# Fitting a nanobody to ribosome-binding factor A

A phenylalanine in a surface loop is the most distinctive residue of this site on bacterial ribosome-binding factor A. The binder is a nanobody, and both chains are numbered sequentially, without an antibody numbering scheme. All structures and binding effects here are computed, not measured.

Target sequence: MTTHARPERVGQEIQAAIGALLTRGELRDPRIGFITITGVKVSPDLRVAKVFYSMLGTDQEKADTQKGLDAAKGFVRREVTSAVNLRVSPEIFFAFDASVGEGDKIDRLLREVRGKEGW

Starting nanobody: EVQLVESGGGLVQPGRSLTLSCAASGFTVSNAKMGWYRQAPGKQRELVAAIHGDGTNYADSVKGRFTISRDNAKNSIYLQMNSLRPEDTALYYCAAGIYALNKVYWGQGTQVTVSS

The two are predicted to dock like this:
Amino acid sequence: MTTHARPERVGQEIQAAIGALLTRGELRDPRIGFITITGVKVSPDLRVAKVFYSMLGTDQEKADTQKGLDAAKGFVRREVTSAVNLRVSPEIFFAFDASVGEGDKIDRLLREVRGKEGW
Amino acid sequence: EVQLVESGGGLVQPGRSLTLSCAASGFTVSNAKMGWYRQAPGKQRELVAAIHGDGTNYADSVKGRFTISRDNAKNSIYLQMNSLRPEDTALYYCAAGIYALNKVYWGQGTQVTVSS
Repeated sequence: MTTHARPERVGQEIQAAIGALLTRGELRDPRIGFITITGVKVSPDLRVAKVFYSMLGTDQEKADTQKGLDAAKGFVRREVTSAVNLRVSPEIFFAFDASVGEGDKIDRLLREVRGKEGW
Repeated sequence: EVQLVESGGGLVQPGRSLTLSCAASGFTVSNAKMGWYRQAPGKQRELVAAIHGDGTNYADSVKGRFTISRDNAKNSIYLQMNSLRPEDTALYYCAAGIYALNKVYWGQGTQVTVSS
């Protein structure tokens, strides 16, 4: 079955490609802690991919993980574009997904802020 | 079913050594990011040491004193803790990041108490 690339399908393929990088240990920046990828949201024009992750750890470890992922986003962009065979290489952004890990009050507040940002 | 079982904790005097073990089942430790975390009462759980592939990483507070290692034949990881200090007192957890499952698994923990 042949279909046009849809943002949701492309997002799933990007998530699988990032999972493969993590499995092979190819995100080598020591600042990156023990993360899970909770989802990937791709813009309708396929030019932006927002990669959500969660982790347990100290506030410092979470801050360091964000810095390590931001530093790796160029590498991730290249690997994902190749692995998913994308015509247009999406810009990659990493965002912490607080909805999975921490207390209910903090999770609710963060979801409200993200909703107002229009994603 | 993934399981992680820590052992080797105990009460030791400052300056002494202790070795923690974590036996893994349900996956192969060489295919995962493995690590040790610790949590003291009232504090956040913090990374102590991690091993993935040929790479290791340590918290600054334990560098030069603690060594993580992996034994693939026993499907286990270890934490050699030398020159122990009272501030190393904590519940120590084995952790496994199994990216093929997109999940991090935790053991039940083993207590280390460093006290005169």

That phenylalanine is target F34, and binder K33, Y37, A50, A95 and V104 surround its ring. The binder's CDR3 loop reaches target L22, T23 and I37, while its framework meets target L56, T58, D59 and E61. Each mutant is made from the current lead, the best design so far, and compared with it. The starting nanobody is the first lead.

1. If the binder is changed by H52F, it is predicted to bind far less strongly. H52, in CDR2, only grazes target L22, T23 and G25 at the end of a helix. With phenylalanine there, the binder cannot be placed reliably on the target, and those light contacts do not explain why.

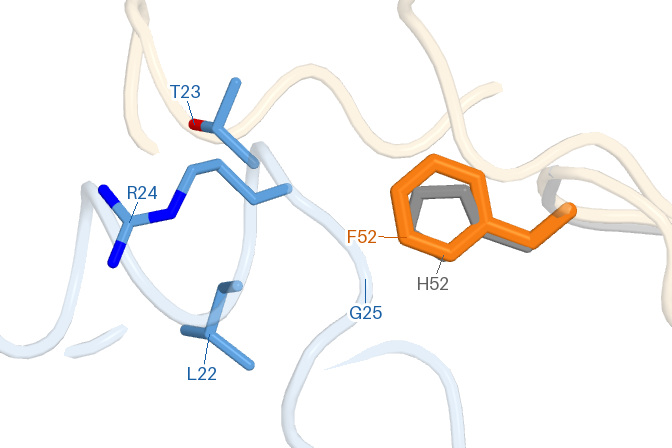
H52F overlaid on the lead's pose, with the old side chain in gray, the new one in orange and target L22, T23, R24 and G25 in blue. In every panel, a dashed line is a polar contact in that particular model; some don't hold up in repeat predictions, and the text doesn't count them.

2. M34I is predicted to impair binding severely. Binder M34, in CDR1, makes only marginal contact with target F34, yet the mutant has no dependable modelled complex. This position usually points into the nanobody core, so a branched side chain may disturb the support for neighbouring binder K33.

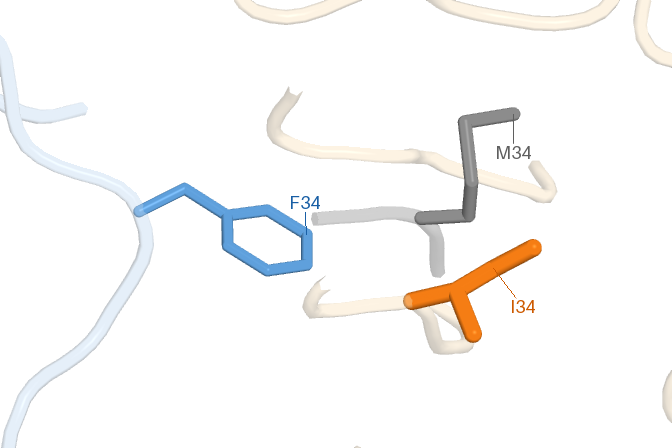
Binder change M34I beside target F34.

3. Under K33N, predicted affinity falls sharply. Binder K33, in CDR1, hydrogen-bonds to the backbone of target I32 and G33 while lying against target F34. The mutant's placement is uncertain, but asparagine is probably too short to do both jobs.

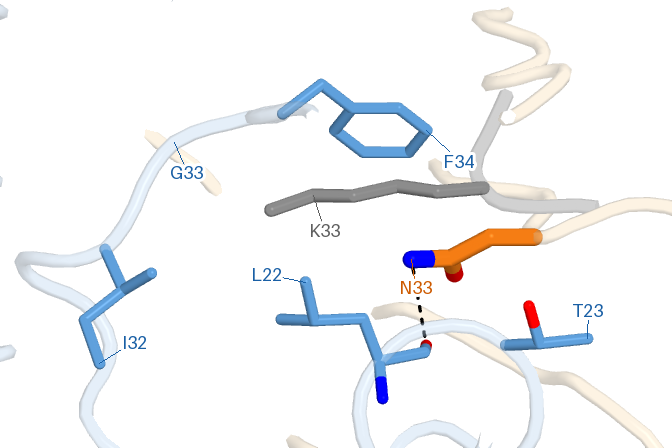
K33N with target I32, G33 and F34.

4. With N57Y, the binder is expected to hold the target more strongly. In CDR2, N57 scarcely reaches target P30, whereas tyrosine rests against it, and binder L47 gains contact with target F34. Aromatic rings pair well with proline rings, which may account for the gain. This mutant becomes the current lead.

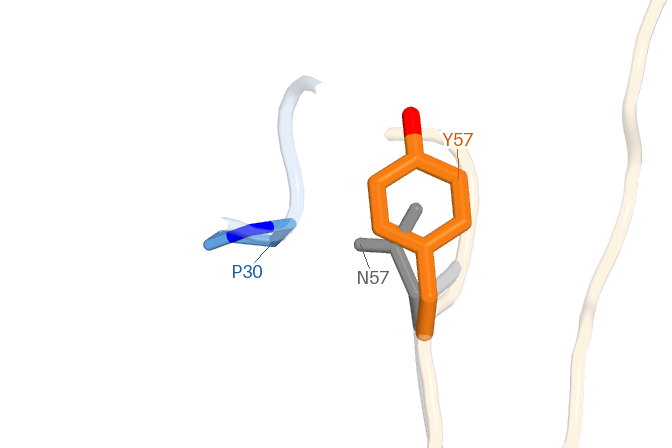
N57Y next to target P30.

5. Y57R is expected to impair binding. Arginine keeps contact with target P30 and adds a hydrogen bond to its backbone, but binder L47 and A95 lose their packing against target F34, as does binder H52 against target G25. The new bond apparently cannot repay the looser fit, and Y57 stays.

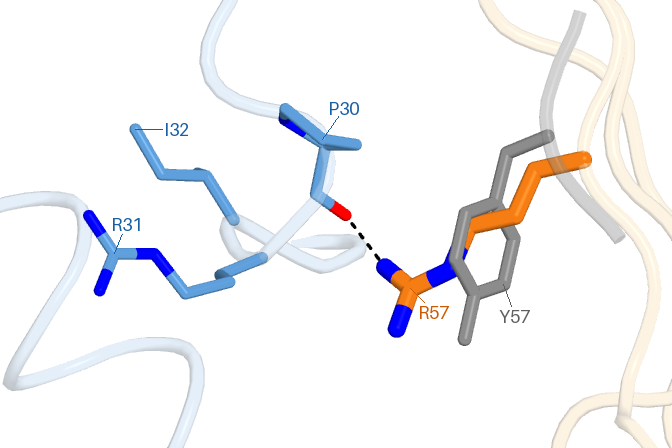
Y57R with target P30, R31 and I32.

6. Under A96V, computed affinity moves far downward. Either residue at this CDR3 position only brushes target F34. Binder N102 gains contact with target T36, while binder A95 loses contact with F34. The branched valine may distort the base of the loop, although these small shifts hardly explain so large a loss.

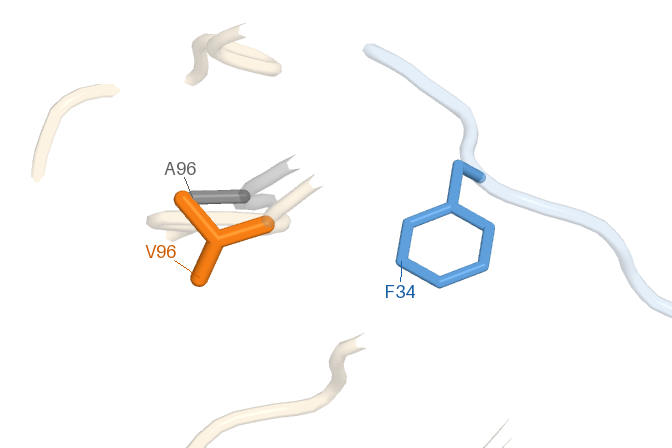
A96V near target F34.

7. If the current lead takes H52Y, it is predicted to bind about as strongly. In this lead, binder H52 hydrogen-bonds to the backbone of target L22 and T23 and sits against target G25. Tyrosine keeps that packing and bonds to the backbone of L22 and G25 instead. The exchange looks even, and H52 is retained.

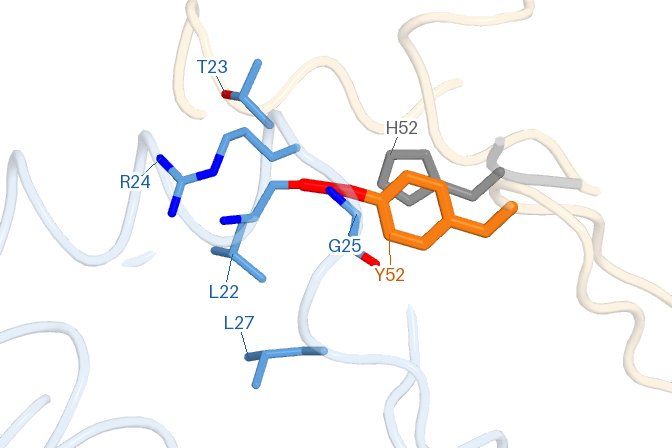
H52Y among target L22, T23, G25 and L27.

8. G97L is predicted to improve binding. Glycine in CDR3 offers target F34 almost nothing, whereas leucine lies against the ring and plausibly fills a gap beside it. Binder N102 also gains contact with target T36, though binder H52 loses its packing against target G25. The current lead now carries N57Y and G97L.

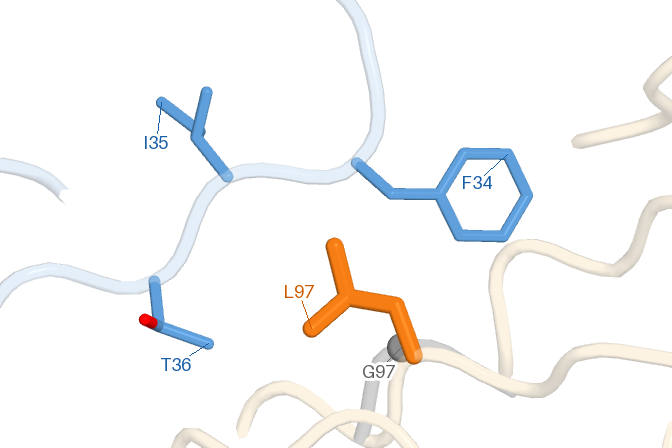
G97L with target F34, I35 and T36.

9. Under N102Y, modelled affinity drops steeply. Binder N102, in CDR3, touches target T36 and hydrogen-bonds to the backbone of target I37 in a strand. The mutant yields no trustworthy arrangement of the two proteins. A long aromatic side chain probably cannot reproduce the close bond made by the small amide.

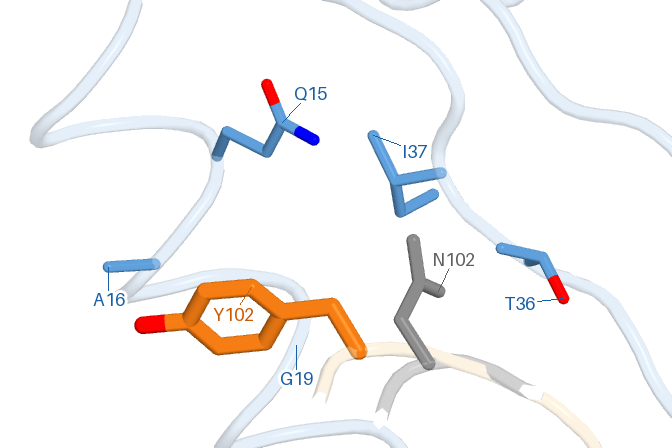
N102Y with target Q15, G19, T36 and I37.

10. Changed by K103D, the binder is expected to bind less strongly. Both residues at this CDR3 position merely skim target T36, but neighbouring binder N102 loses its packing against that threonine. The cost may therefore be indirect, arising from a shift in the loop.

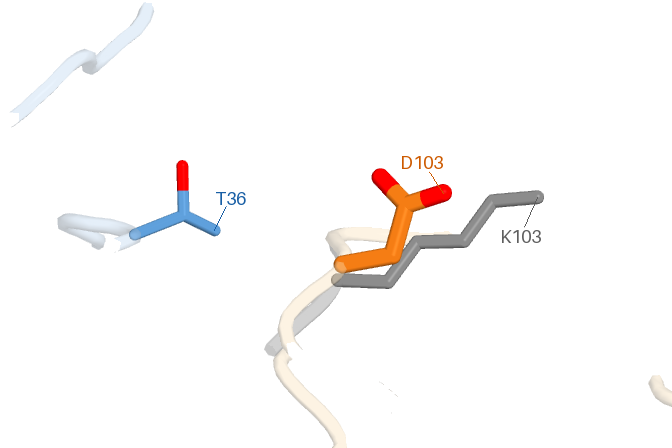
K103D beside target T36.

11. N102L is computed to weaken binding greatly. Leucine is close to asparagine in size, but its side chain cannot hydrogen-bond to the backbone of target I37, and no reliable complex emerges. Taken with N102Y, this suggests that the position needs the polar amide as well as a compact shape.

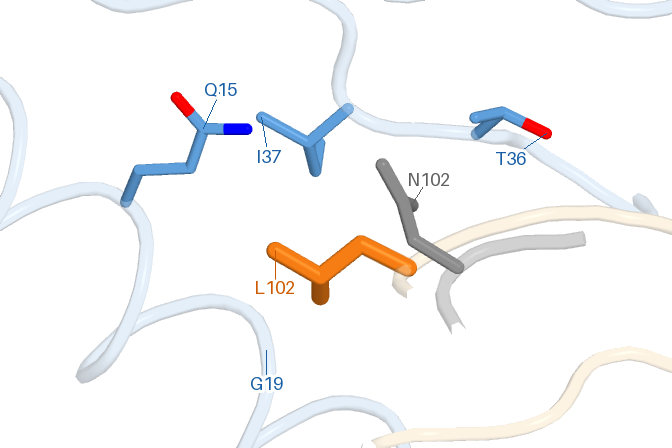
N102L with target Q15, G19, T36 and I37.

12. Under H52N, predicted affinity moves downward. Binder H52 now lightly touches target L22, T23 and G25, and the smaller asparagine grazes only G25. A close approach of like charges, binder E46 and target E61, disappears without rescuing the mutant. A ring may simply cover this part of the target better.

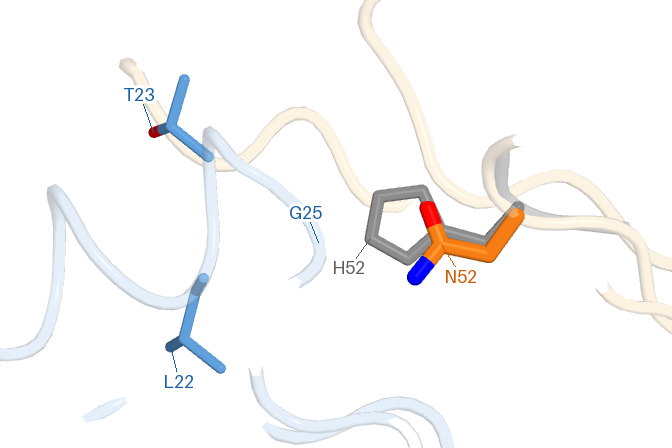
H52N near target L22, T23 and G25.

13. With Y99A, the binder is predicted to hold the target less tightly. Y99, in CDR3, lies against the target helix at L22 and T23. Alanine still contacts both, but it presumably buries much less of their surface than the tyrosine ring does.

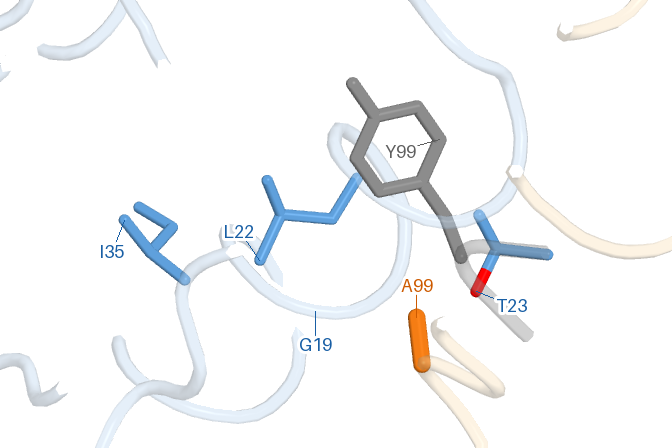
Y99A with target G19, L22, T23 and I35.

14. K103G is expected to impair binding badly. Contact between this position and target T36 remains faint. Binder L97 gains contact with target I35, but binder N102 loses its packing against T36, as it does under K103D. Glycine may also make CDR3 more flexible, which would fit the larger penalty.

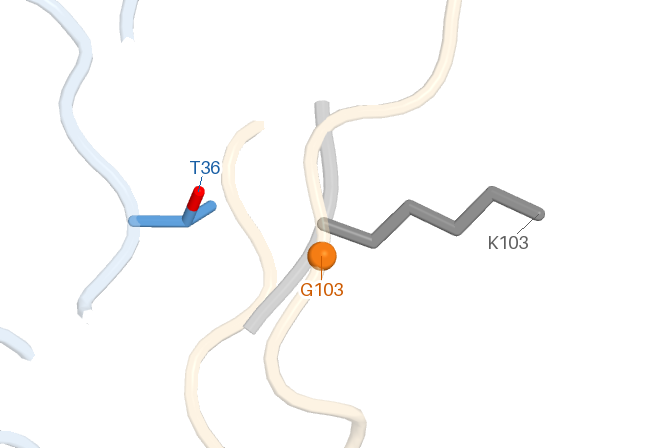
K103G beside target T36.

15. Under A50L, computed affinity falls a long way. Binder A50, in CDR2, sets its methyl group directly against target F34, and the mutant has no well-defined binding position. Leucine probably takes up room that the target ring needs.

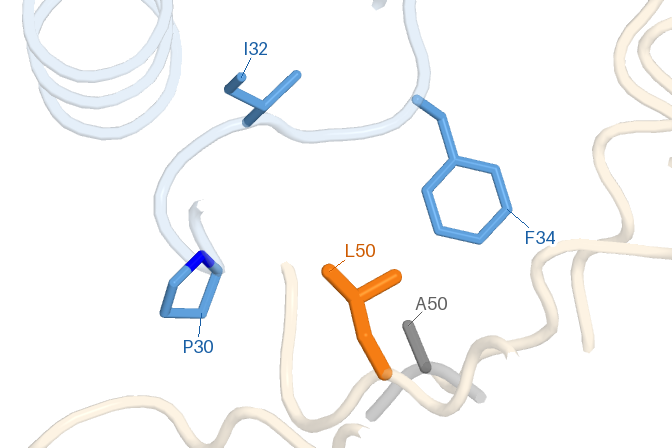
A50L with target P30, I32 and F34.

16. If the current lead takes K33M, it is expected to bind far less strongly. Methionine approximates the nonpolar stem of lysine but cannot donate hydrogen bonds to the backbone of target I32 and G33. As with K33N, the modelled complex is unreliable. Together, these mutants suggest that both reach and the charged amino group matter.

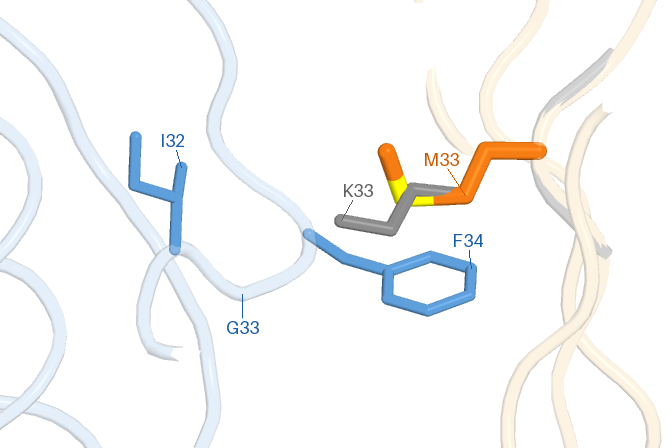
K33M overlaid on the lead's pose, with target I32, G33 and F34.

17. L97F is predicted to damage binding severely. Binder L97 fits against target F34, whereas the phenylalanine mutant cannot be positioned with any certainty. Since leucine also outperforms glycine, the space seems to suit a medium hydrophobic side chain, with too little room for a rigid ring.

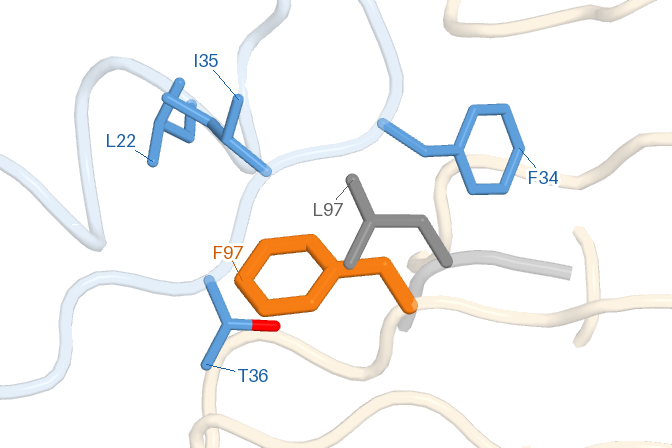
L97F with target L22, F34, I35 and T36.

18. Under V104E, modelled affinity declines sharply. Binder V104, in CDR3, is part of the nonpolar surface around target F34, and the mutant finds no convincing fit. Glutamate would put a charge beside the ring, where shedding its bound water is likely to be costly.

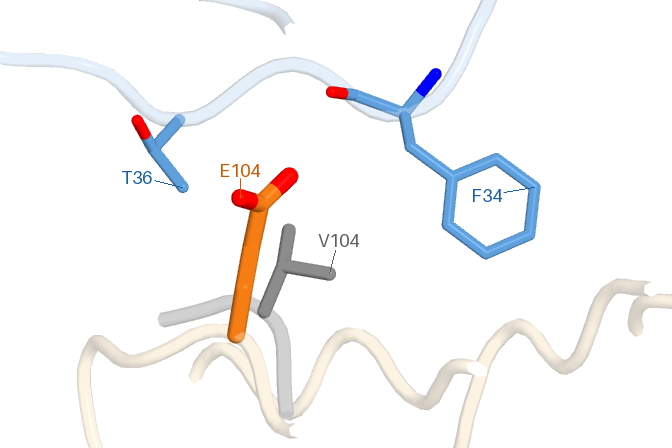
V104E overlaid on the lead's pose, with target F34 and T36.

19. If the current lead is changed by H52F, it is predicted to bind more strongly. Binder H52 only brushes target L22, T23 and G25, whereas phenylalanine settles against G25, whose lack of a side chain lets a flat ring approach the backbone. The change is kept, although it fares far worse in mutant 1. The backgrounds differ by N57Y and G97L, which may seat the binder so that the ring fits, but their separate roles are not isolated.

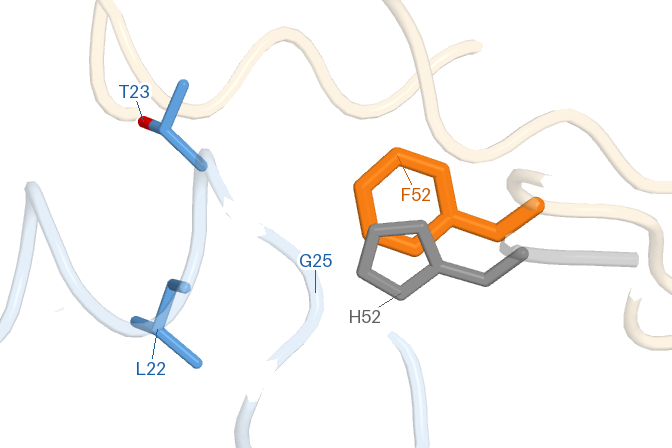
H52F with target L22, T23 and G25.

The best design overall is mutant 19, which carries H52F, N57Y and G97L. It is predicted to bind far better than the starting nanobody, and its interface is modelled with confidence.

Final nanobody: EVQLVESGGGLVQPGRSLTLSCAASGFTVSNAKMGWYRQAPGKQRELVAAIFGDGTYYADSVKGRFTISRDNAKNSIYLQMNSLRPEDTALYYCAALIYALNKVYWGQGTQVTVSS

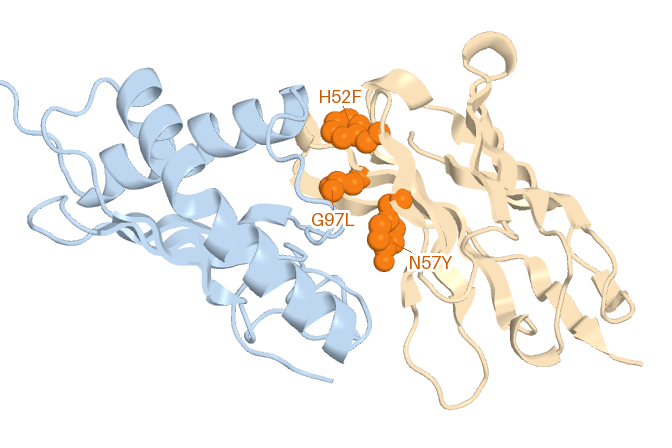
The whole final complex, with the target in pale blue, the binder in pale orange and the changed side chains F52, Y57 and L97 as orange spheres.

The predictions favor, above all, a closely fitted nonpolar pocket for target F34. In the final design, binder K33, Y37, L47, A50, A95 and L97 line it. Size matters here: alanine is preferred to leucine at 50, and leucine to both glycine and phenylalanine at 97. Binder V104 no longer packs against the ring in the final model, but its one mutant argues against a negative charge there.

Beside the pocket, the predictions favor side chains that hydrogen-bond to the target backbone: lysine at binder 33 for target I32 and G33, and asparagine at binder 102 for target I37. At the rim they favor aromatic rings, with binder Y57 on target P30, Y99 on target L22 and T23, and F52 on target G25, the last helping only in the background with Y57 and L97. Binder framework residues Q44, R45, L47 and W106 contact the target stretch from L56 to E61, though no mutant tests their preferences.

The changes to avoid, by these predictions, are those that crowd or charge the pocket, remove the backbone bonds of binder K33 and N102, or replace the rim's rings with nonaromatic side chains. Binder M34, A96 and K103 are also best kept, since they hardly touch the target but appear to hold their neighbours in place.